Shaping an antibody against a Rieske domain-containing protein

The target, a Rieske domain-containing protein from Mucilaginibacter: MAWYKVADAANLSTSFLMKVTAGGKQLCLVKADEKLYAVSATCPHAGADLSKGRCEEGKLVCPFHRYKYNLSTGRGDLGQNDFIRTYAVEQRDDGIYVEIKSFFENFRNRF

The starting antibody Fv, heavy and light variable domains: VH: EVQLVESGGGLVQPGRSLRLSCAASGFTFLGGRMHWVRQVPGKGLEWVSGISSDSSKIGYVKSVKGRFTISRDNAKNSLYLQMNSLRAEDTALYYCVKTILFTNYGHYFHSWGQGTLVTVSS VL: DIQMTQSPSTLSASVGDRVTITCRASQSISGYLAWYQQKPGKAPKFLIYKTSSLYRGTPSRFSGSGDGTEFSLTISSLQPDDFATYYCLENDDIYYTFGQGTKVEIK

In silico complex, binder last:
Amino acid sequence: MAWYKVADAANLSTSFLMKVTAGGKQLCLVKADEKLYAVSATCPHAGADLSKGRCEEGKLVCPFHRYKYNLSTGRGDLGQNDFIRTYAVEQRDDGIYVEIKSFFENFRNRF
Amino acid sequence: EVQLVESGGGLVQPGRSLRLSCAASGFTFLGGRMHWVRQVPGKGLEWVSGISSDSSKIGYVKSVKGRFTISRDNAKNSLYLQMNSLRAEDTALYYCVKTILFTNYGHYFHSWGQGTLVTVSS
Amino acid sequence: DIQMTQSPSTLSASVGDRVTITCRASQSISGYLAWYQQKPGKAPKFLIYKTSSLYRGTPSRFSGSGDGTEFSLTISSLQPDDFATYYCLENDDIYYTFGQGTKVEIK
């Protein structure tokens, strides 16, 4: 597994929603209400760019069909029967880092 | 690099006041929570107070509530602790502390200043 | 109003020993528990977050476990660098409570 820097400290604010790239993956980086999240940037239903949506009370809202995903768990709202992948993220003194786990580590964590 | 420099400690009599300051640099001050933690030399750590980035959340340990006031000035990258009605039990080294933030796992103390000593004695 | 009680207060051990420190909460915690190491004259060092996750740079000989009211820190094979005072820390949003500390001393 590896940690990738995805944002510089100078660009940080109290809240944001942006698209970043880490380890060849496109992610949505969200900071709201002093909570920090990294999730897949692609909406599972329509392929929309979730970074173009908005954050509502711990949920990421897809810009096209208003599908909602819990930022903590990645689970879709009741009735959606879907999810987005979540990633570990750390705000360090010099910026924001996202962890991309290896194949073996991902396999173990599924159980 | 993160630097946290405390000042304002000293020797004071019980019942008097002190104001501690912490000058911060090397990180985005507006984006983070700040705390005061104290330690009597040779003794354990005690969280004293914390303040959110926009000052909308403030907490105090029970023993100082009503006597101490935490504040921050984000334009000056500074954290303050106004300590009124000081008691002998408030004698400690006072650290300015910055947290780091993990996904859903909370804010954890990470960067500490060198501390400023407050001695409350007659 | 959570109190965190560590035991033992002091622990004497030799290099190579397996060491376990316990932290008990006065009521069940659903929040985050962390472990810190402090050497004399130094700031505390962050070791473990979320009860059992190693912070970056924490040696793999450290492990954490527990839930509810009972938590432990284990050092599988004590090294010279590990003689220090250890604190558990409970966090509830903006509020924090340290345990009173456990000093690990050379035997």

The site takes in the target's residues 9 to 14, 31 to 37 and 89 to 95, and is rich in charged side chains. The heavy chain makes most of the starting contacts, with its third loop lying against the target's strands. Numbering is sequential along each chain, not by an antibody convention. Every structure here is computed, and every verdict on binding comes from a prediction about the interface, not a measurement.

Heavy-chain Arg33 rests against the target's Glu34 and forms a salt bridge with it. Does replacing Arg33 with Lys make the antibody stick better? No, predicted binding is worse, and the starting design stays. The variant cannot be modelled in a reliable pose. Lysine keeps the charge, so the likely loss is arginine's reach and its flat guanidinium group, which pairs well with a carboxylate.

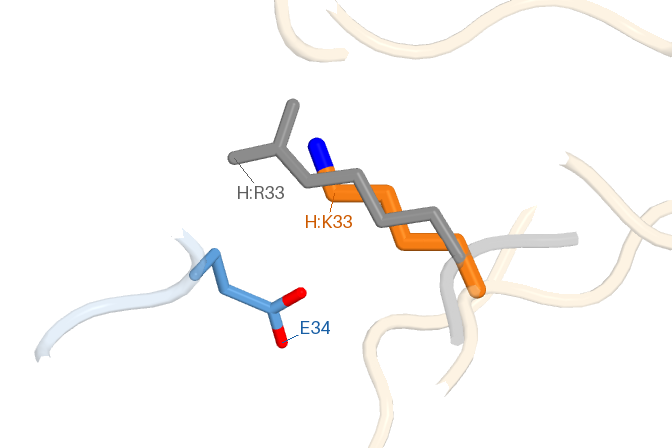
Heavy-chain Arg33 to Lys beside the target's Glu34, with the old side chain gray, the new one orange and target residues blue. These views use one predicted model apiece and draw its polar contacts as dashes; the discussion ignores those that don't recur across predictions.

Heavy-chain Gly32 has no lasting contact with the target. What does Gly32 to Tyr do to affinity? It raises it in the prediction, and this becomes the running best. The tyrosine lies against the target's Leu12 and Gln91 and hydrogen bonds to the backbone of Arg92 and Asp93. It probably fills space that glycine left empty, with the ring supplying surface and the hydroxyl a polar anchor.

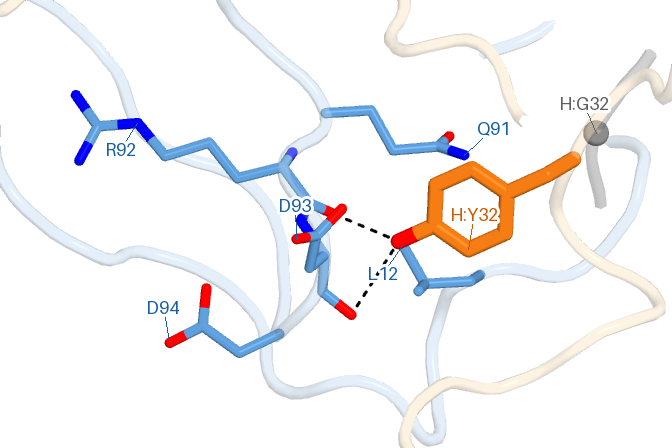
Heavy-chain Gly32 to Tyr, with the target's Leu12, Gln91, Arg92, Asp93 and Asp94.

Heavy-chain Leu101 touches the target's Leu36 and makes a backbone-to-backbone hydrogen bond with its Gln91. Is Leu101 to Asn a neutral change? No, it is predicted to be detrimental, and we keep leucine. No trustworthy pose emerges. Asparagine is similar in size, but its polar amide is presumably a poor partner for a leucine side chain.

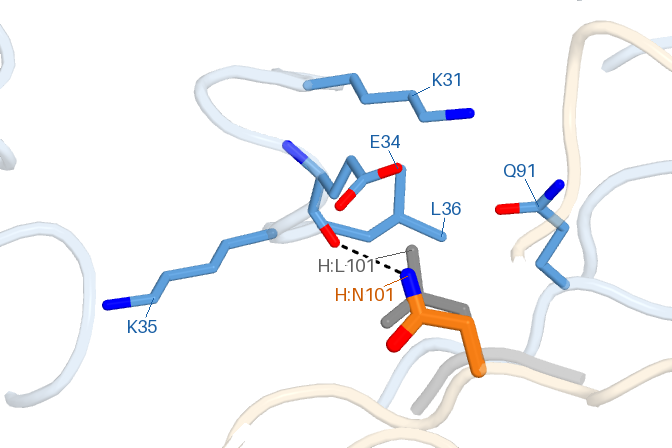
Heavy-chain Leu101 to Asn, with the target's Lys31, Glu34, Lys35, Leu36 and Gln91.

The next step combines heavy-chain Ser53 to Arg, Asn104 to Thr and Tyr105 to Phe. Ser53 hydrogen bonds to the target's Glu34 through both backbone and side chain. Asn104 touches the target's Tyr37 and Ser72, hydrogen bonding to the latter, while Tyr105 has no steady partner. Would you call this variant affinity-enhancing, affinity-reducing or neutral? It is strongly affinity-reducing in the prediction, and is dropped. The pose is too uncertain to read. Disturbed hydrogen bonds are a plausible cause, but this step alone cannot single out a replacement.

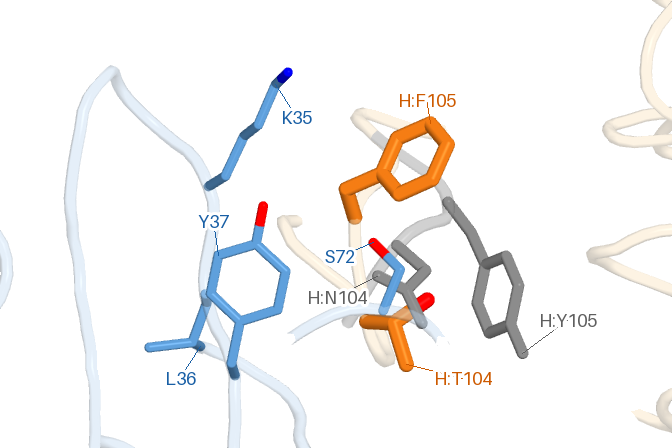
Heavy-chain Asn104 to Thr and Tyr105 to Phe, with the target's Lys35, Leu36, Tyr37 and Ser72.

Light-chain Tyr55 only grazes the target's Glu90. Would swapping the running best for the Tyr55 to Phe variant improve our hit? Yes, it is a predicted improvement, and we adopt it. Phenylalanine grazes Glu90 just as lightly. Elsewhere, heavy-chain Leu30 meets the target's Thr14, and heavy-chain Asn104 leaves the target's Tyr37. These contacts do not explain why removing a hydroxyl helps.

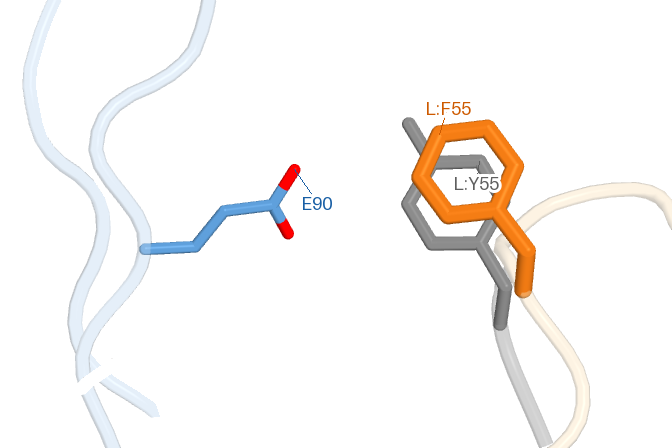
Light-chain Tyr55 to Phe, with the target's Glu90.

Heavy-chain Phe102 lies against the target's Glu90. Does Phe102 to Leu tighten the hold? No, modelled binding gets worse, so phenylalanine stays. Leucine still reaches Glu90, but neighbouring heavy-chain Thr103 loses a hydrogen bond to the backbone of the target's Leu36. The ring may support the loop better in this setting.

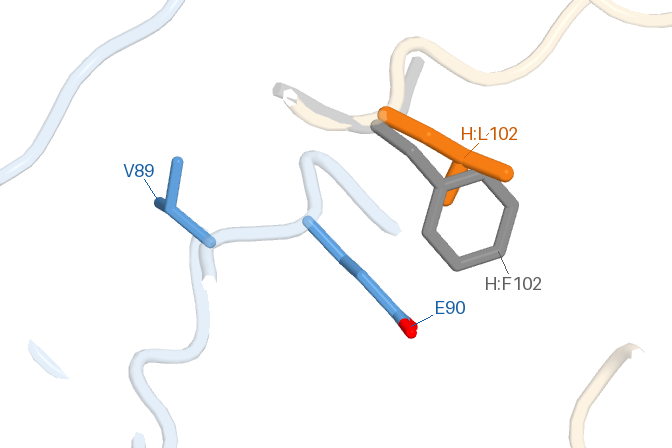
Heavy-chain Phe102 to Leu, with the target's Val89 and Glu90.

Now take heavy-chain Thr28 to Arg, heavy-chain Phe102 to Leu and light-chain Phe55 to Glu together. Thr28 touches the target's Leu12 and hydrogen bonds to the backbone of its Ala9. Phe102 rests on the target's Glu90, which Phe55 just brushes. What happens to affinity? Predicted affinity rises, and all three replacements are carried forward.

Arg28 lies along the target's Ala9 and Ala10 and hydrogen bonds to the Ala10 backbone. Leu102 stays on Glu90, and light-chain Glu55 forms a salt bridge with the target's Arg92. Heavy-chain Tyr32 gains contact with the target's Asp93. In the third heavy-chain loop, Thr103 lets go of the target's Val89 and Leu36, while Asn104 pairs backbones with Leu36. Because Leu102 alone was unfavorable, the gain probably comes from Arg28, Glu55 or the combination, but we cannot divide the credit.

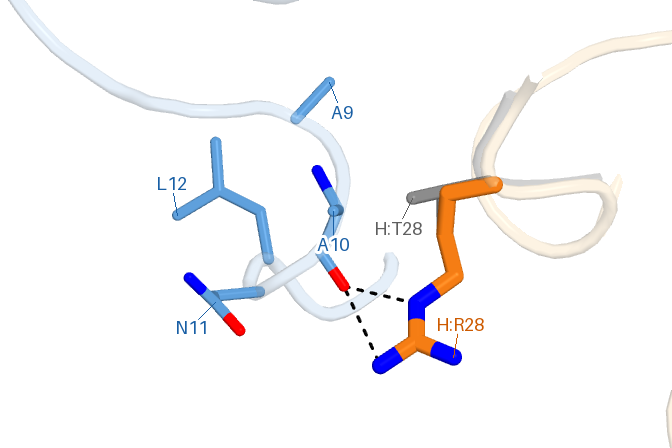
Heavy-chain Thr28 to Arg, with the target's Ala9, Ala10, Asn11 and Leu12.

Heavy-chain Ser53 still hydrogen bonds to the target's Glu34. Is Ser53 to Arg, on its own, a neutral change? No, it is computed to be highly detrimental, and serine stays. Arginine gives up Glu34 and reaches toward the target's Ser13 and Thr14, hydrogen bonding to the backbone of Leu12 and Ser13. This brings its charge close to the target's Lys31. Repulsion and the lost Glu34 bonds probably outweigh the new contacts. This replacement may also account for much of the earlier loss in the variant that contained it.

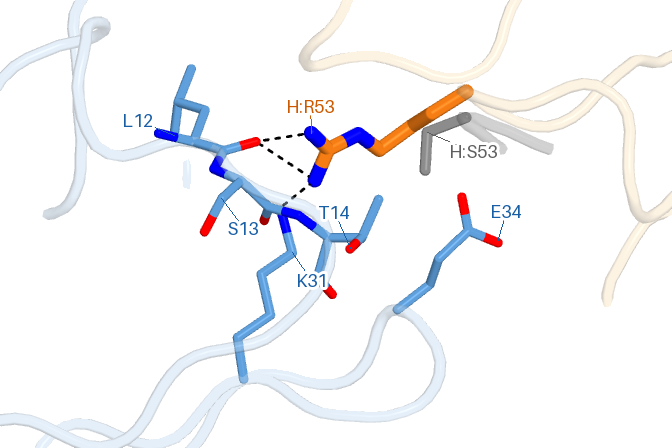
Heavy-chain Ser53 to Arg, with the target's Leu12, Ser13, Thr14, Lys31 and Glu34.

Return to heavy-chain Leu101, touching the target's Leu36 and pairing backbones with its Gln91. Is Leu101 to Ile affinity-enhancing, affinity-reducing or neutral? The prediction is affinity-enhancing, and isoleucine joins the running best. The backbone bond survives, and the side chain now lies against Gln91 instead of Leu36, although heavy-chain Ser53 loses its side-chain bond to the target's Glu34. Isoleucine keeps the hydrophobic bulk and branches nearer the backbone, which may suit a strand-like pairing.

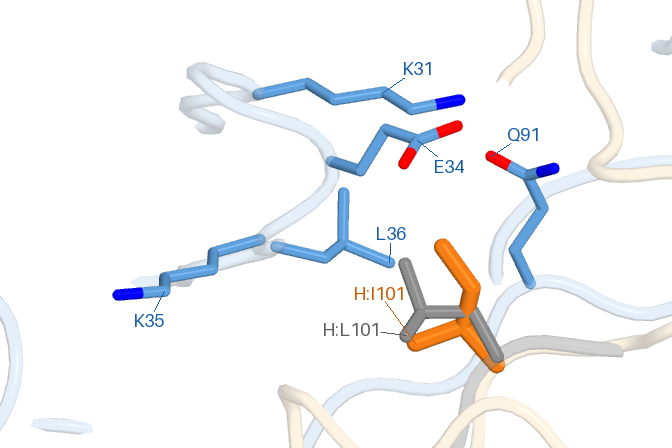
Heavy-chain Leu101 to Ile, with the target's Lys31, Glu34, Lys35, Leu36 and Gln91.

Heavy-chain Ile101 now holds the target's Gln91 by backbone and side chain. Would the Ile101 to Val variant improve our hit? No, it is a predicted setback, and we keep isoleucine. Valine preserves the backbone bond and touches both Leu36 and Gln91, while heavy-chain Tyr32 loses the target's Leu12. Valine branches the same way but is a carbon smaller, so this position seems to need volume as well as shape.

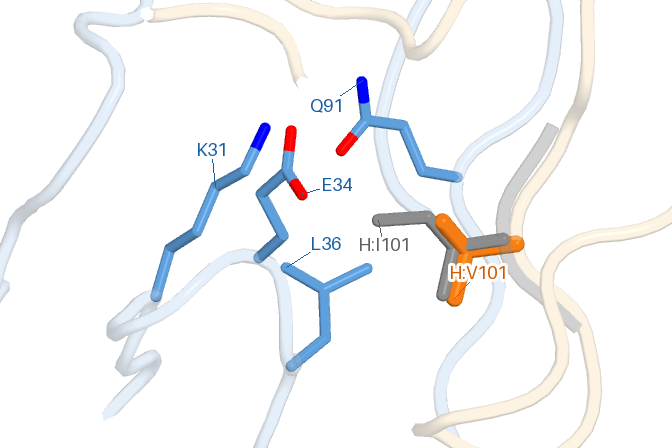
Heavy-chain Ile101 to Val, with the target's Lys31, Glu34, Leu36 and Gln91.

Heavy-chain His107 leans on the target's Glu34 and hydrogen bonds to its backbone. Does His107 to Gly make the antibody bind more tightly? No, predicted binding is far worse, and histidine stays. Glycine makes no steady contact, and heavy-chain Asn104 also loses its hydrogen bonds to the backbone of the target's Leu36. Removing the ring likely costs a direct anchor and loosens the surrounding loop.

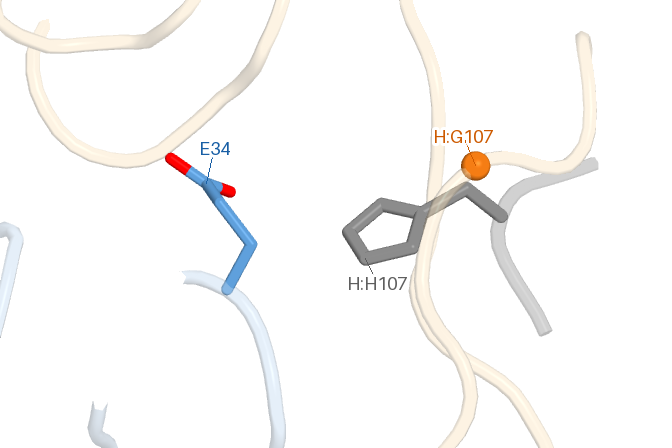
Heavy-chain His107 to Gly, with the target's Glu34.

Heavy-chain Asp54 touches the target's Thr14. What does Asp54 to Asn do to affinity? Nothing meaningful: computed affinity holds steady, and the running best is unchanged. Asparagine has no lasting partner. Heavy-chain Lys57 loses a salt bridge to the target's Asp33 and Tyr32 slips off the target's Leu12, while Ser53 regains its side-chain bond to Glu34. Either these shifts offset one another or they matter little.

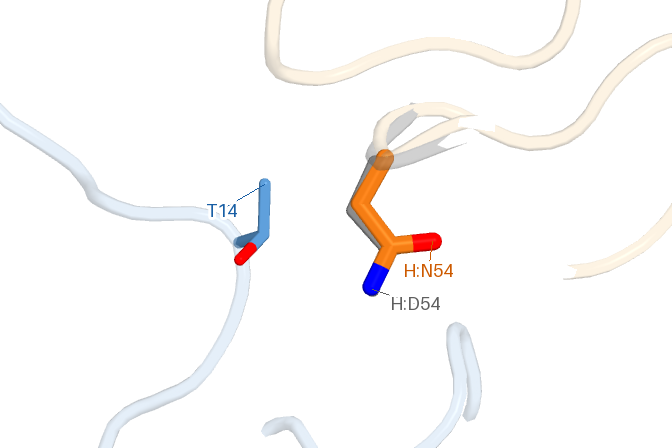
Heavy-chain Asp54 to Asn, with the target's Thr14.

Consider heavy-chain Leu30 to Ile, Gly31 to Thr and Ile100 to Phe together. Leu30 touches the target's Ser13, the Gly31 backbone hydrogen bonds to the target's Lys31 and Gln91, and Ile100 rests on the target's Arg92. Is this a neutral change? No, it is predicted to be very detrimental, and none of it is kept. Ile30 only skims the target's Leu12 and Thr14. Thr31 still bonds to Lys31 and Gln91 and now touches Leu12, while Phe100 spreads over Arg92 and Asp93. Heavy-chain Tyr32 loses its packing against those same Leu12 and Asp93 residues. The added bulk may crowd the tyrosine, though no single replacement can be blamed.

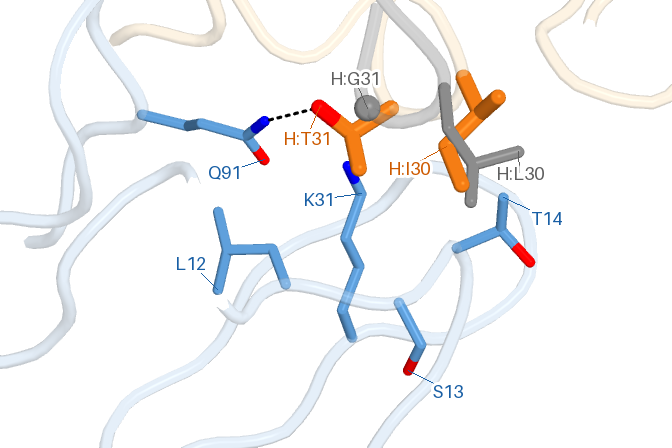
Heavy-chain Gly31 to Thr and Leu30 to Ile, with the target's Leu12, Ser13, Thr14, Lys31 and Gln91.

In the running best, heavy-chain Ser53 bonds to the target's Glu34 through its backbone. Does Ser53 to Thr enhance affinity, reduce it or leave it alone? The prediction is neutral, and serine stays. Threonine keeps that bond, adds one from its hydroxyl and nestles against Glu34, while heavy-chain Arg28 loses touch with the target's Ala10. Either small hydroxyl residue seems to fit where arginine does not, and extra contacts need not mean a gain.

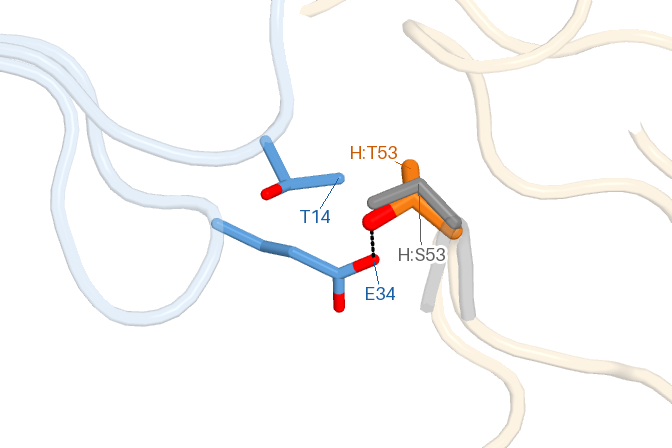
Heavy-chain Ser53 to Thr, with the target's Thr14 and Glu34.

Light-chain Arg56 lies against the target's Arg92, placing like charges close together. Would the Arg56 to Lys variant improve our hit? No, it is a lateral change in the prediction, and arginine stays. Lysine hardly reaches Arg92, so any relief from repulsion may be cancelled by lost packing.

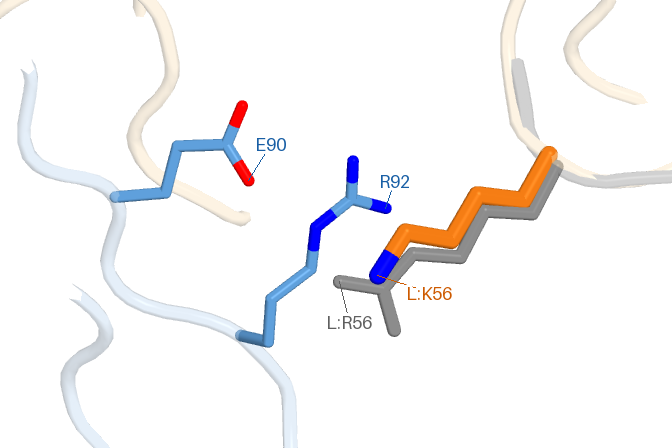
Light-chain Arg56 to Lys, with the target's Glu90 and Arg92.

The best design overall carries heavy-chain Arg28, Tyr32, Ile101 and Leu102, with light-chain Glu55. It is predicted to bind far better than the start, and its interface is modelled with confidence.

Its sequence: VH: EVQLVESGGGLVQPGRSLRLSCAASGFRFLGYRMHWVRQVPGKGLEWVSGISSDSSKIGYVKSVKGRFTISRDNAKNSLYLQMNSLRAEDTALYYCVKTIILTNYGHYFHSWGQGTLVTVSS VL: DIQMTQSPSTLSASVGDRVTITCRASQSISGYLAWYQQKPGKAPKFLIYKTSSLERGTPSRFSGSGDGTEFSLTISSLQPDDFATYYCLENDDIYYTFGQGTKVEIK

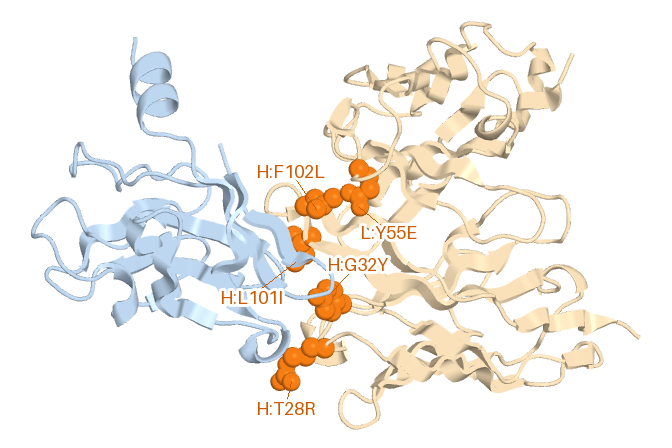
The whole final complex, with the target pale blue, the antibody pale orange and the side chains that differ from the start as orange spheres.

So what does this target want? Around its Glu34, the predictions favor arginine at heavy-chain 33, histidine at 107, and serine or threonine at 53. Along its Gln91 to Asp93 stretch, they favor tyrosine at heavy-chain 32, which also reaches Leu12, and isoleucine at 101, pairing backbones with Gln91. Heavy-chain Arg28 beside the target's Ala9 and Ala10, and light-chain Glu55 facing its Arg92, are favored only as part of a combination. Heavy-chain 54 and light-chain 56 tolerate the conservative replacements tried.

The predictions argue against lysine at heavy-chain 33, arginine at 53 near the target's Lys31, glycine at 107, a polar or smaller side chain at 101, and leucine at 102 without its companion replacements. They also suggest caution about adding bulk around heavy-chain Tyr32.